# Designing a minibinder against ribosomal protein bL21

The target was the bacterial large ribosomal subunit protein bL21.

Target sequence: MYAVIKTGGKQYRVAEGQILRVEKIEGAAEGSNVEFAEVLLVGKEGETTVGTPVVAGAKVTAEVVKQGRGRKIEIIKFRRRKHSRKHQGHRQHFTEIKISSISA

Starting binder sequence: SRRARLEDRLEMLDEYHKHAADRLNEAKAPIMFLEAGIMSLKKMIRAGRGSGAVYRRLAMDQAQLAVYSRKERFWAAEVAMYRAMMNRVKRMLQ

The two are predicted to dock like this:
Amino acid sequence: MYAVIKTGGKQYRVAEGQILRVEKIEGAAEGSNVEFAEVLLVGKEGETTVGTPVVAGAKVTAEVVKQGRGRKIEIIKFRRRKHSRKHQGHRQHFTEIKISSISA
Amino acid sequence: SRRARLEDRLEMLDEYHKHAADRLNEAKAPIMFLEAGIMSLKKMIRAGRGSGAVYRRLAMDQAQLAVYSRKERFWAAEVAMYRAMMNRVKRMLQ
């Protein structure tokens, strides 16, 4: 079973036990639980329930693993030389979560 | 030491790999939602319920799907690249 959730203005495909980084969730302490009510789609055993815009009664629960900033990342186009600028020099704030359950 | 530098490199590559994997997941979710919505719109059209608004929404959603499909291909390639680089460093540590 998987779901598509919307949080922080972005959509994420999630499954139970999955660890992923999402847009920073303000005030969520490491080790605490968070709940996502904006569930756009639920997929189970070849069946898909599409929200209009959300799937009523569906919820996704996750544990906050980490509040952090990522390492500085450079994206290199391997077919062409990079311009002398346009490196991303700033770390991005994120919340790392582990999906505990998907309830539909 | 050389070993310490390789371990630092592996840790850095792991972070890049995690970042790329997260971006890939972000691209996959809109694709799934858009595909389901596009299928619904196409069913309306086949049933003779296609209005101008339905056709305009279909075109908009198809354009958005193409954008996210390009993002998906890009980040999938990044994930594969960092995995390969990590595997190379792991072999050097053996």
């Amino acid at each position: 079973m998987y779901a598509v959730i919307k949080t922080g203005g972005k959509q994420y495909r999630v499954a139970e036990g999955q660890i992923l980084r999402v847009e920073k969730i303000e005030g969520a302490a490491e080790g605490s639980n968070v709940e996502f009510a904006e569930v756009l789609l639920v997929g189970k055993e070849g069946e898909t329930t599409v929200g209009t815009p959300v799937v009523a009664g569906a919820k996704v629960t996750a544990e906050v693993v980490k509040q952090g900033r990522g390492r500085k990342i450079e994206i290199i186009k391997f077919r062409r030389r990079k311009h002398s600028r346009k490196h991303q020099g700033h770390r991005q704030h994120f919340t790392e979560i582990k999906i505990s359950s998907i309830s539909a | 030491s050389r070993r310490a530098r390789l371990e630092d490199r592996l840790e850095m590559l792991d972070e890049y790999h995690k970042h790329a994997a997260d971006r890939l997941n972000e691209a996959k979710a809109p694709i799934m939602f858009l595909e389901a919505g596009i299928m619904s719109l196409k069913k309306m059209i086949r049933a003779g319920r296609g209005s101008g608004a339905v056709y305009r929404r279909l075109a908009m959603d198809q354009a958005q799907l193409a954008v996210y499909s390009r993002k998906e291909r890009f980040w999938a390639a990044e994930v594969a690249m960092y995995r390969a680089m990590m595997n190379r460093v792991k072999r050097m540590l053996q």

Every structure and every verdict on binding came from computational prediction, not from measurement.

## The middle of the first helix and its flanks

In trial 1, the p.Glu26Ser mutant was predicted to bind less avidly than the starting design. Glu26, in the binder's first helix, had lain against target Lys10 and Tyr12 and formed a salt bridge with the lysine. The mutant could not be placed reliably on the target, but a short, neutral serine would presumably have forfeited that charge pairing.

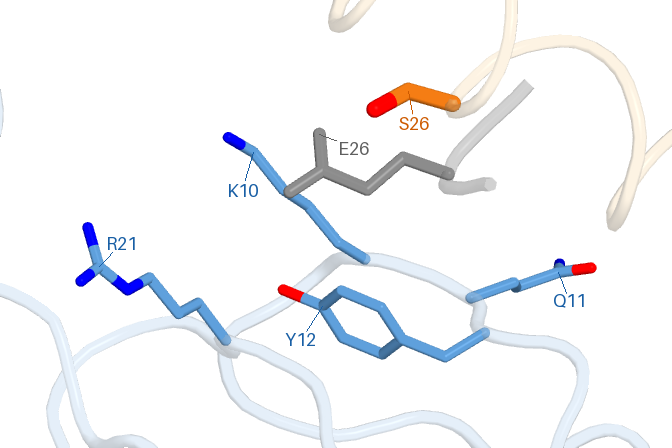
The p.Glu26Ser edit, with the old side chain in gray, the new one in orange, and target Lys10, Gln11, Tyr12 and Arg21 in blue. The close-ups each come from a single predicted structure, whose polar contacts are dashed; the description keeps to bonds found in a majority of the models.

When p.Met12Asp and p.Tyr82Arg were applied in trial 2, predicted binding stayed about flat. Binder Met12 had rested on target Arg71, whereas the aspartate found no lasting partner. Position 82, in the second helix, had none before or after. The binder shifted, and its Asp22 gained a salt bridge to target Arg71, which may have offset the lost packing.

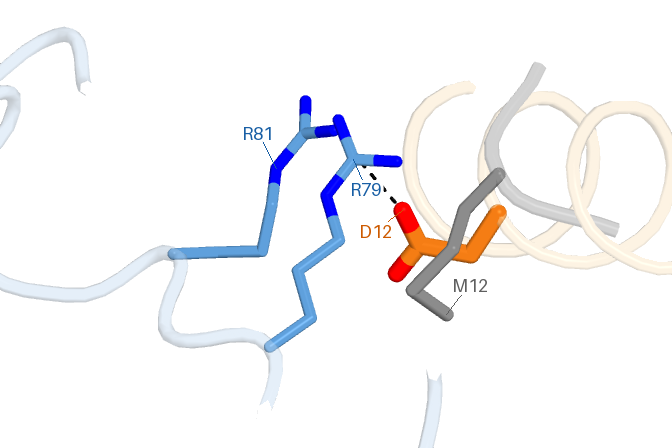
The p.Met12Asp edit, with the old binder laid onto the new pose and target Arg79 and Arg81 drawn.

Trial 3 changed the binder by p.His19Glu, with essentially no net effect on modelled binding. Binder His19 had leaned on Ile73 in a target loop, while the glutamate only grazed target Arg71. The histidine's contact therefore seemed dispensable in this setting.

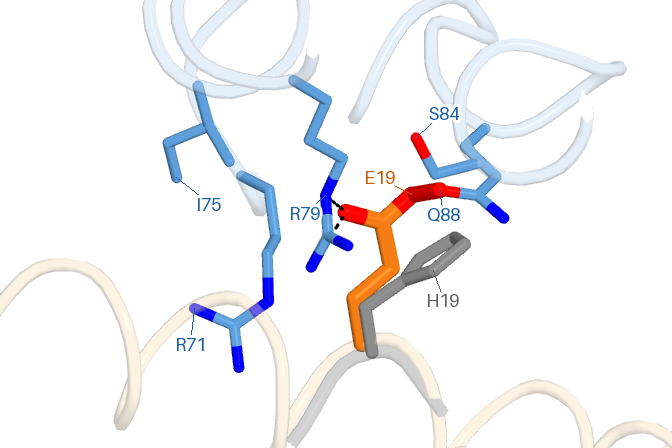
The p.His19Glu edit, with the old binder laid onto the new pose and target Arg71, Ile75, Arg79, Ser84 and Gln88 drawn.

In trial 4, the binder bearing p.Asp22Gly and p.Phe33Asp fell far short of the best design so far in predicted binding. Binder Asp22 had touched target Arg21, and binder Phe33 had covered Leu40 and Val50 on the target's strands. No dependable pose emerged for the variant. Glycine tends to loosen a helix, and a carboxylate is poorly suited to a nonpolar surface, so either edit could have been responsible.

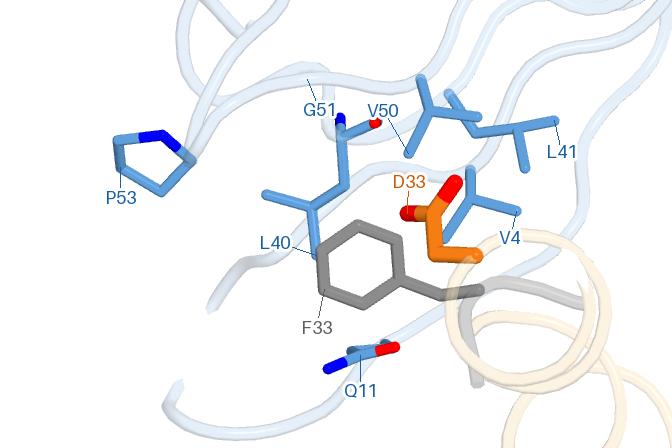
The p.Phe33Asp edit, with the variant laid onto the earlier pose near target residues including Val4, Leu40, Leu41 and Val50.

In trial 5, p.Glu26Lys rendered the modelled binder far less sticky toward the target. Its placement was uncertain, but the edit put a positive charge where binder Glu26 had paired with target Lys10. Repulsion would explain why reversing the charge cost more than removing it with serine.

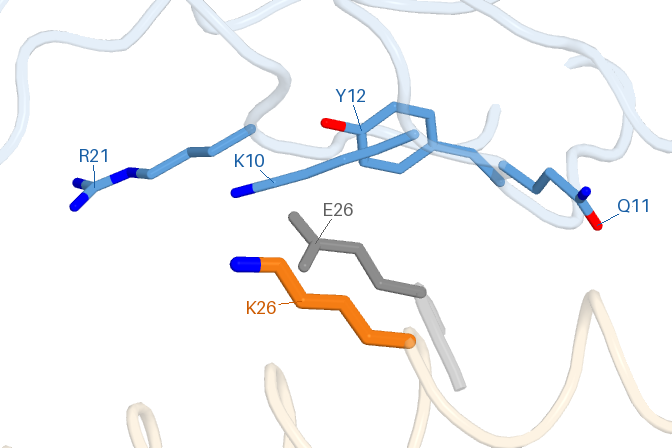
The p.Glu26Lys edit beside target Lys10, Gln11, Tyr12 and Arg21.

## Contacts with the target's strands and loop

Trial 6 combined p.Glu15Asp and p.Phe33Trp; predicted binding was diminished. At binder position 15, the shorter acid stayed against target Arg71 and moved its salt bridge there from target Arg21. Binder Trp33 kept the contact with target Leu40, hydrogen-bonded to its backbone and reached Gln11 and Leu41, but left Val50. As the pose shifted, binder Ala29 and Ala36 lost target Val4 and Val50, respectively. The larger ring may have displaced the helix, although the trial did not separate the edits.

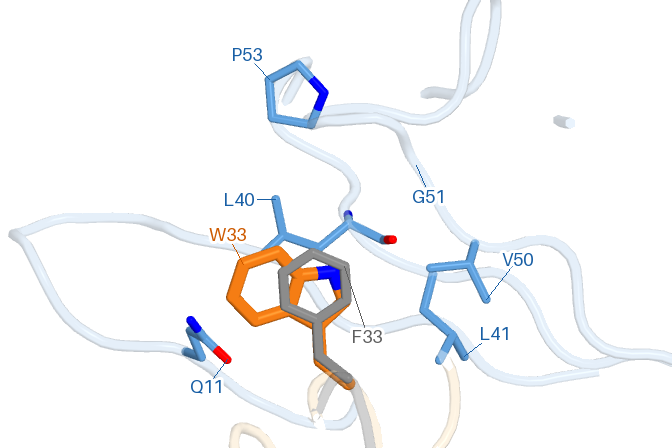
The p.Phe33Trp edit among target Gln11, Leu40, Leu41, Val50, Gly51 and Pro53.

The mutant of trial 7, carrying p.Glu11Tyr and p.Phe74Leu, was expected to bind much as the best design so far did. Tyrosine gave up the salt bridge between binder Glu11 and target Arg71 and made no stable contact of its own. Position 74, in the second helix, had no regular partner with either side chain. The pose moved, but the bridge did not appear essential.

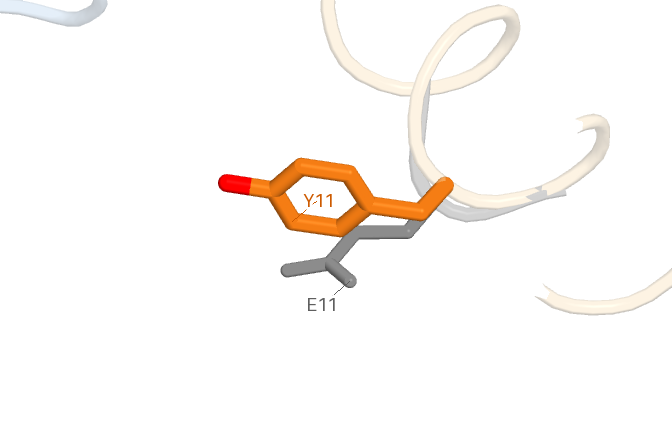
The p.Glu11Tyr edit, with the old binder laid onto the new pose and no target residue close enough to draw.

When p.Glu11Met and p.Glu26Lys were applied in trial 8, computed binding dropped sharply. The edits removed the acids that had paired with target Arg71 and Lys10, and the complex could not be modelled with confidence. Lysine at binder position 26 had already caused a large loss alone, so it was probably enough to explain this one.

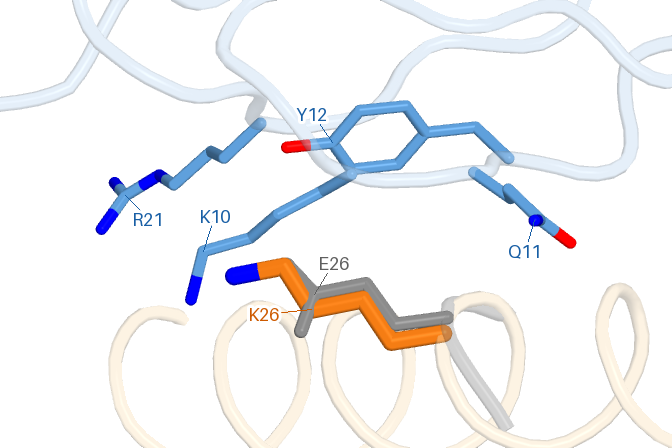
The p.Glu26Lys edit, shown with target Lys10, Gln11, Tyr12 and Arg21.

Trial 9 changed the binder by p.Ala29Met, and a severe impairment of predicted binding followed. The methyl group of binder Ala29 had nestled among target Val4, Gln11, Tyr12 and Arg13. A long methionine may not have fitted that space, though there was no trustworthy pose in which to check.

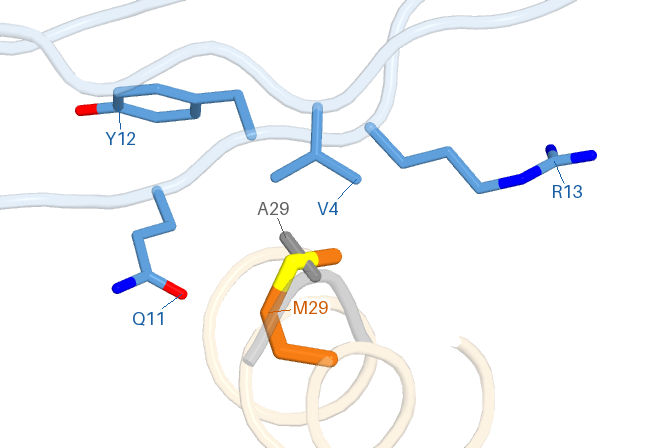
The p.Ala29Met edit among target Val4, Gln11, Tyr12 and Arg13.

In trial 10, the binder bearing p.Glu15Asp and p.Glu26Tyr was predicted to underperform the best design so far. Its position on the target was unresolved. Like serine and lysine, tyrosine could not replace the negative charge facing target Lys10, but shortening binder Glu15, the partner of target Arg21, might also have contributed. No edit had yet been carried forward.

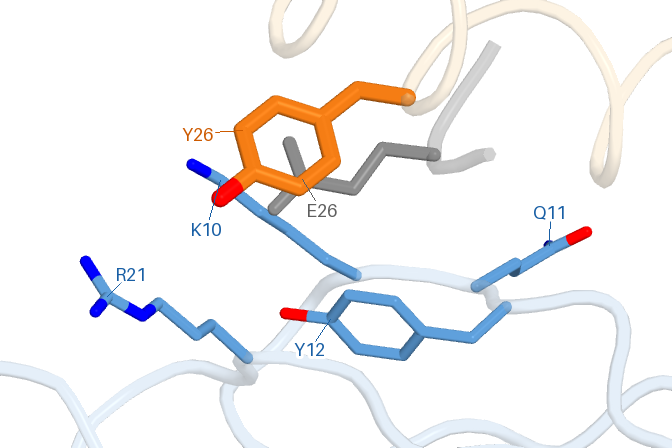
The p.Glu26Tyr edit beside target Lys10, Gln11, Tyr12 and Arg21.

## The patch around target Arg21 and Arg71

In trial 11, p.Glu15Ala and p.Lys18Gln made the modelled binder stickier toward the target. Binder Ala15 still lay against target Arg71 but could not form the glutamate's salt bridge to Arg21. Binder Lys18 had held a positive charge near that same Arg21, whereas the neutral glutamine merely brushed Arg71. In the shifted pose, binder Asp14 engaged target Arg71 through packing, a salt bridge and a backbone hydrogen bond. Relief of repulsion was a plausible cause, but neither edit was tested alone. Both were carried forward.

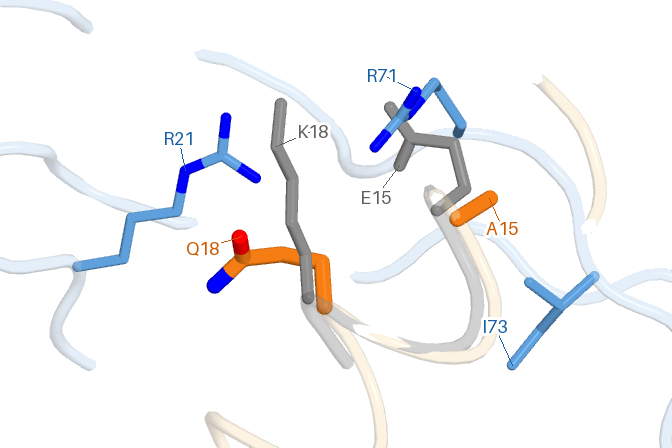
The p.Glu15Ala and p.Lys18Gln edits, with the old binder laid onto the new pose and target Arg21, Arg71 and Ile73 drawn.

## The later turns of the first helix

Trial 12 introduced p.Met32Ala; predicted binding was enhanced. Binder Met32 had reached target Tyr2 and Arg13, while the alanine settled against Leu41 instead. The binder moved again, bringing its Tyr16 onto target Ile75 and its Gln18 onto target Arg21, and its Asp8 took over from Asp14 in pairing with target Arg71. The smaller side chain may have let the helix seat more comfortably on the strands. The edit was kept.

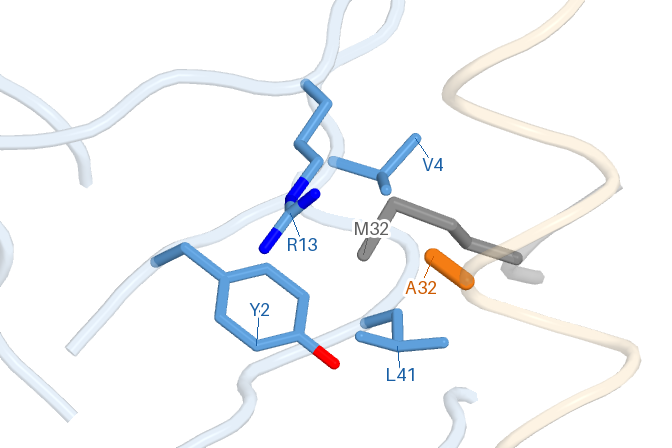
The p.Met32Ala edit with target Tyr2, Val4, Arg13 and Leu41.

The p.Glu35Pro mutant of trial 13 was predicted to bind far less avidly than the best design so far. Neither residue at binder position 35 held on to the target, so the effect was probably indirect. Proline lacks the backbone amide hydrogen that a helix needs and may have distorted this one. In the altered pose, binder Asp8, Tyr16 and Ala32 lost target Arg71, Ile75 and Leu41, respectively. Regained contacts, including the salt bridge from binder Glu26 to target Lys10, evidently did not compensate.

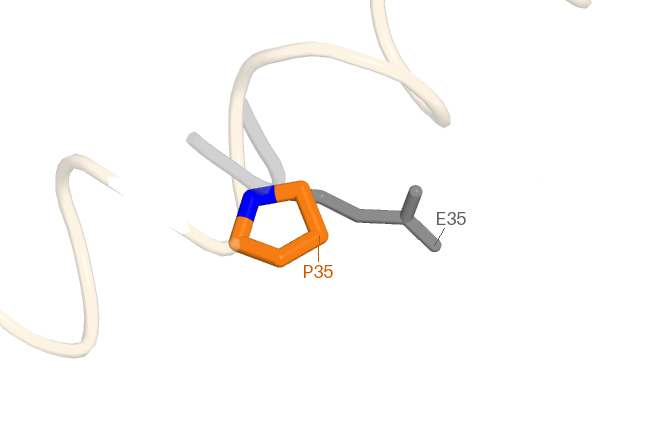
The p.Glu35Pro edit, with the old binder laid onto the new pose and no target residue near enough to draw.

## The rim near target Arg71 and Arg79

When p.Asp8Glu was applied in trial 14, computed binding stayed roughly level. Both acids, early in the first helix, formed a salt bridge with target Arg71, suggesting that side-chain length mattered little there. Binder Tyr16 slipped off target Ile75 at no apparent cost. The binder retained Asp8.

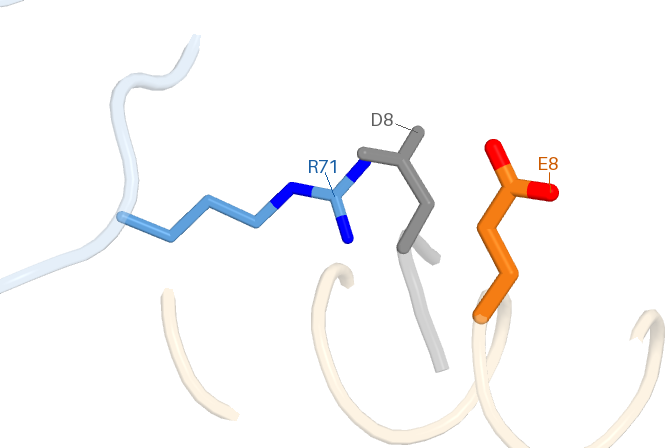
The p.Asp8Glu edit beside target Arg71.

Trial 15 changed the binder by p.Glu78Lys, with no appreciable effect on predicted binding. Glu78, in the binder's second helix, had only skimmed target Arg79, and the lysine made no persistent contact. In contrast to binder position 26, this site seemed too peripheral for a charge reversal to matter. The edit was not kept.

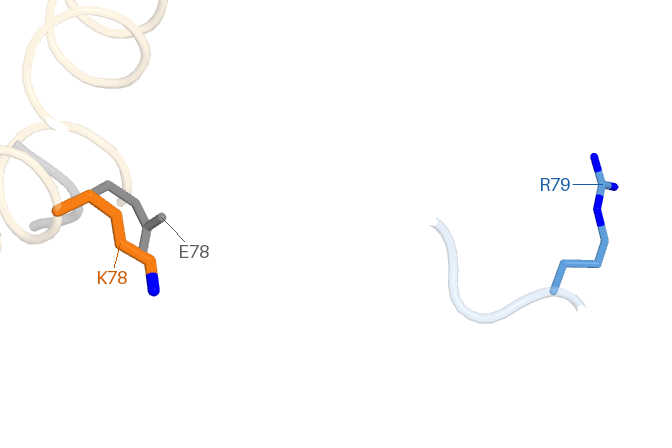
The p.Glu78Lys edit beside target Arg79.

## The strand surface around target Val4

In trial 16, the binder bearing p.Ala29Val far outperformed the best design so far in predicted binding. After the earlier shifts, binder Ala29 was in only glancing contact with target Val4 and Gln11. Valine fitted against both, as well as Tyr12 and Arg13, and binder Asn25 gained a hydrogen bond to the backbone of target Arg13. The compact, branched side chain appeared to fill a space that alanine underfilled and methionine may have overfilled, although methionine had been tried in the starting design. The edit was carried forward.

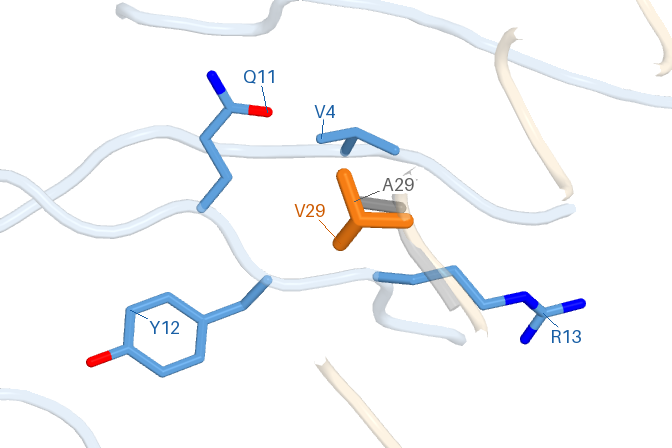
The p.Ala29Val edit among target Val4, Gln11, Tyr12 and Arg13.

In trial 17, p.Met12His and p.Phe33Val left the modelled binder less sticky toward the target. Binder His12 preserved the methionine's contact with target Arg71 and added a hydrogen bond, while binder Asp8 lost its backbone hydrogen bond to that arginine. Binder Phe33 had spanned target Val4, Leu40, Leu41 and Val50, but valine scarcely reached Leu41. Lost nonpolar packing was the likelier cause, though the edits were not tested separately. Neither was kept.

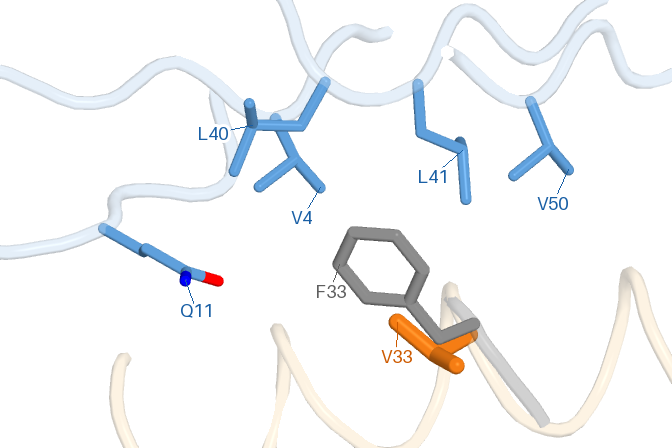
The p.Phe33Val edit with target Val4, Gln11, Leu40, Leu41 and Val50.

## The interface as a whole

The best design overall came from trial 16 and carried p.Glu15Ala, p.Lys18Gln, p.Ala29Val and p.Met32Ala. It ranked far above the start in predicted binding, and its interface was modelled with confidence.

Final sequence: SRRARLEDRLEMLDAYHQHAADRLNEAKVPIAFLEAGIMSLKKMIRAGRGSGAVYRRLAMDQAQLAVYSRKERFWAAEVAMYRAMMNRVKRMLQ

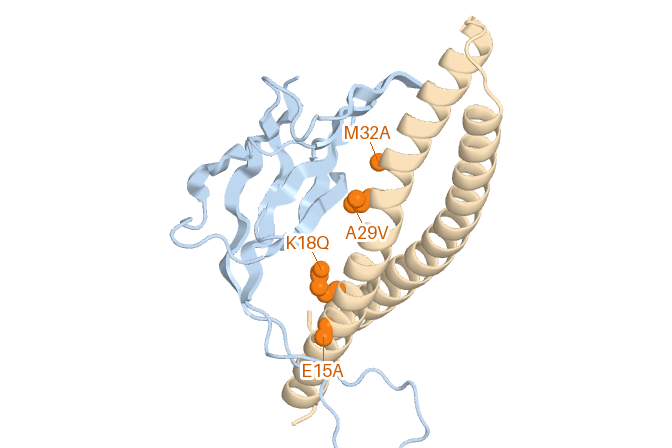
The whole final complex, with the target in pale blue, the binder in pale orange and the side chains that differ from the start as orange spheres.

The predictions favored a binder whose first helix laid well-sized nonpolar side chains on the target's strands. Valine at binder position 29, set among target Val4, Gln11, Tyr12 and Arg13, gave the largest gain. Alanine was preferred to methionine at binder position 32, and phenylalanine at position 33 covered the patch around target Leu40 and Val50. Every variant that replaced this phenylalanine fared worse, though each also carried another edit.

Toward the target's arginines, the predictions favored acidic or neutral partners. In the final model, binder Asp8 and Glu11 paired with target Arg71 and binder Asp14 with target Arg21, alongside the jointly favored Ala15 and Gln18. Binder Met12, Tyr16 and His19 lined the target's loop, where several individual contacts seemed replaceable. Glutamate was the best residue tried at binder position 26, although its bridge to target Lys10 was not among the final contacts.

The predictions argued most clearly against lysine at binder position 26, a long side chain such as methionine at position 29, and proline within the binding helix at position 35.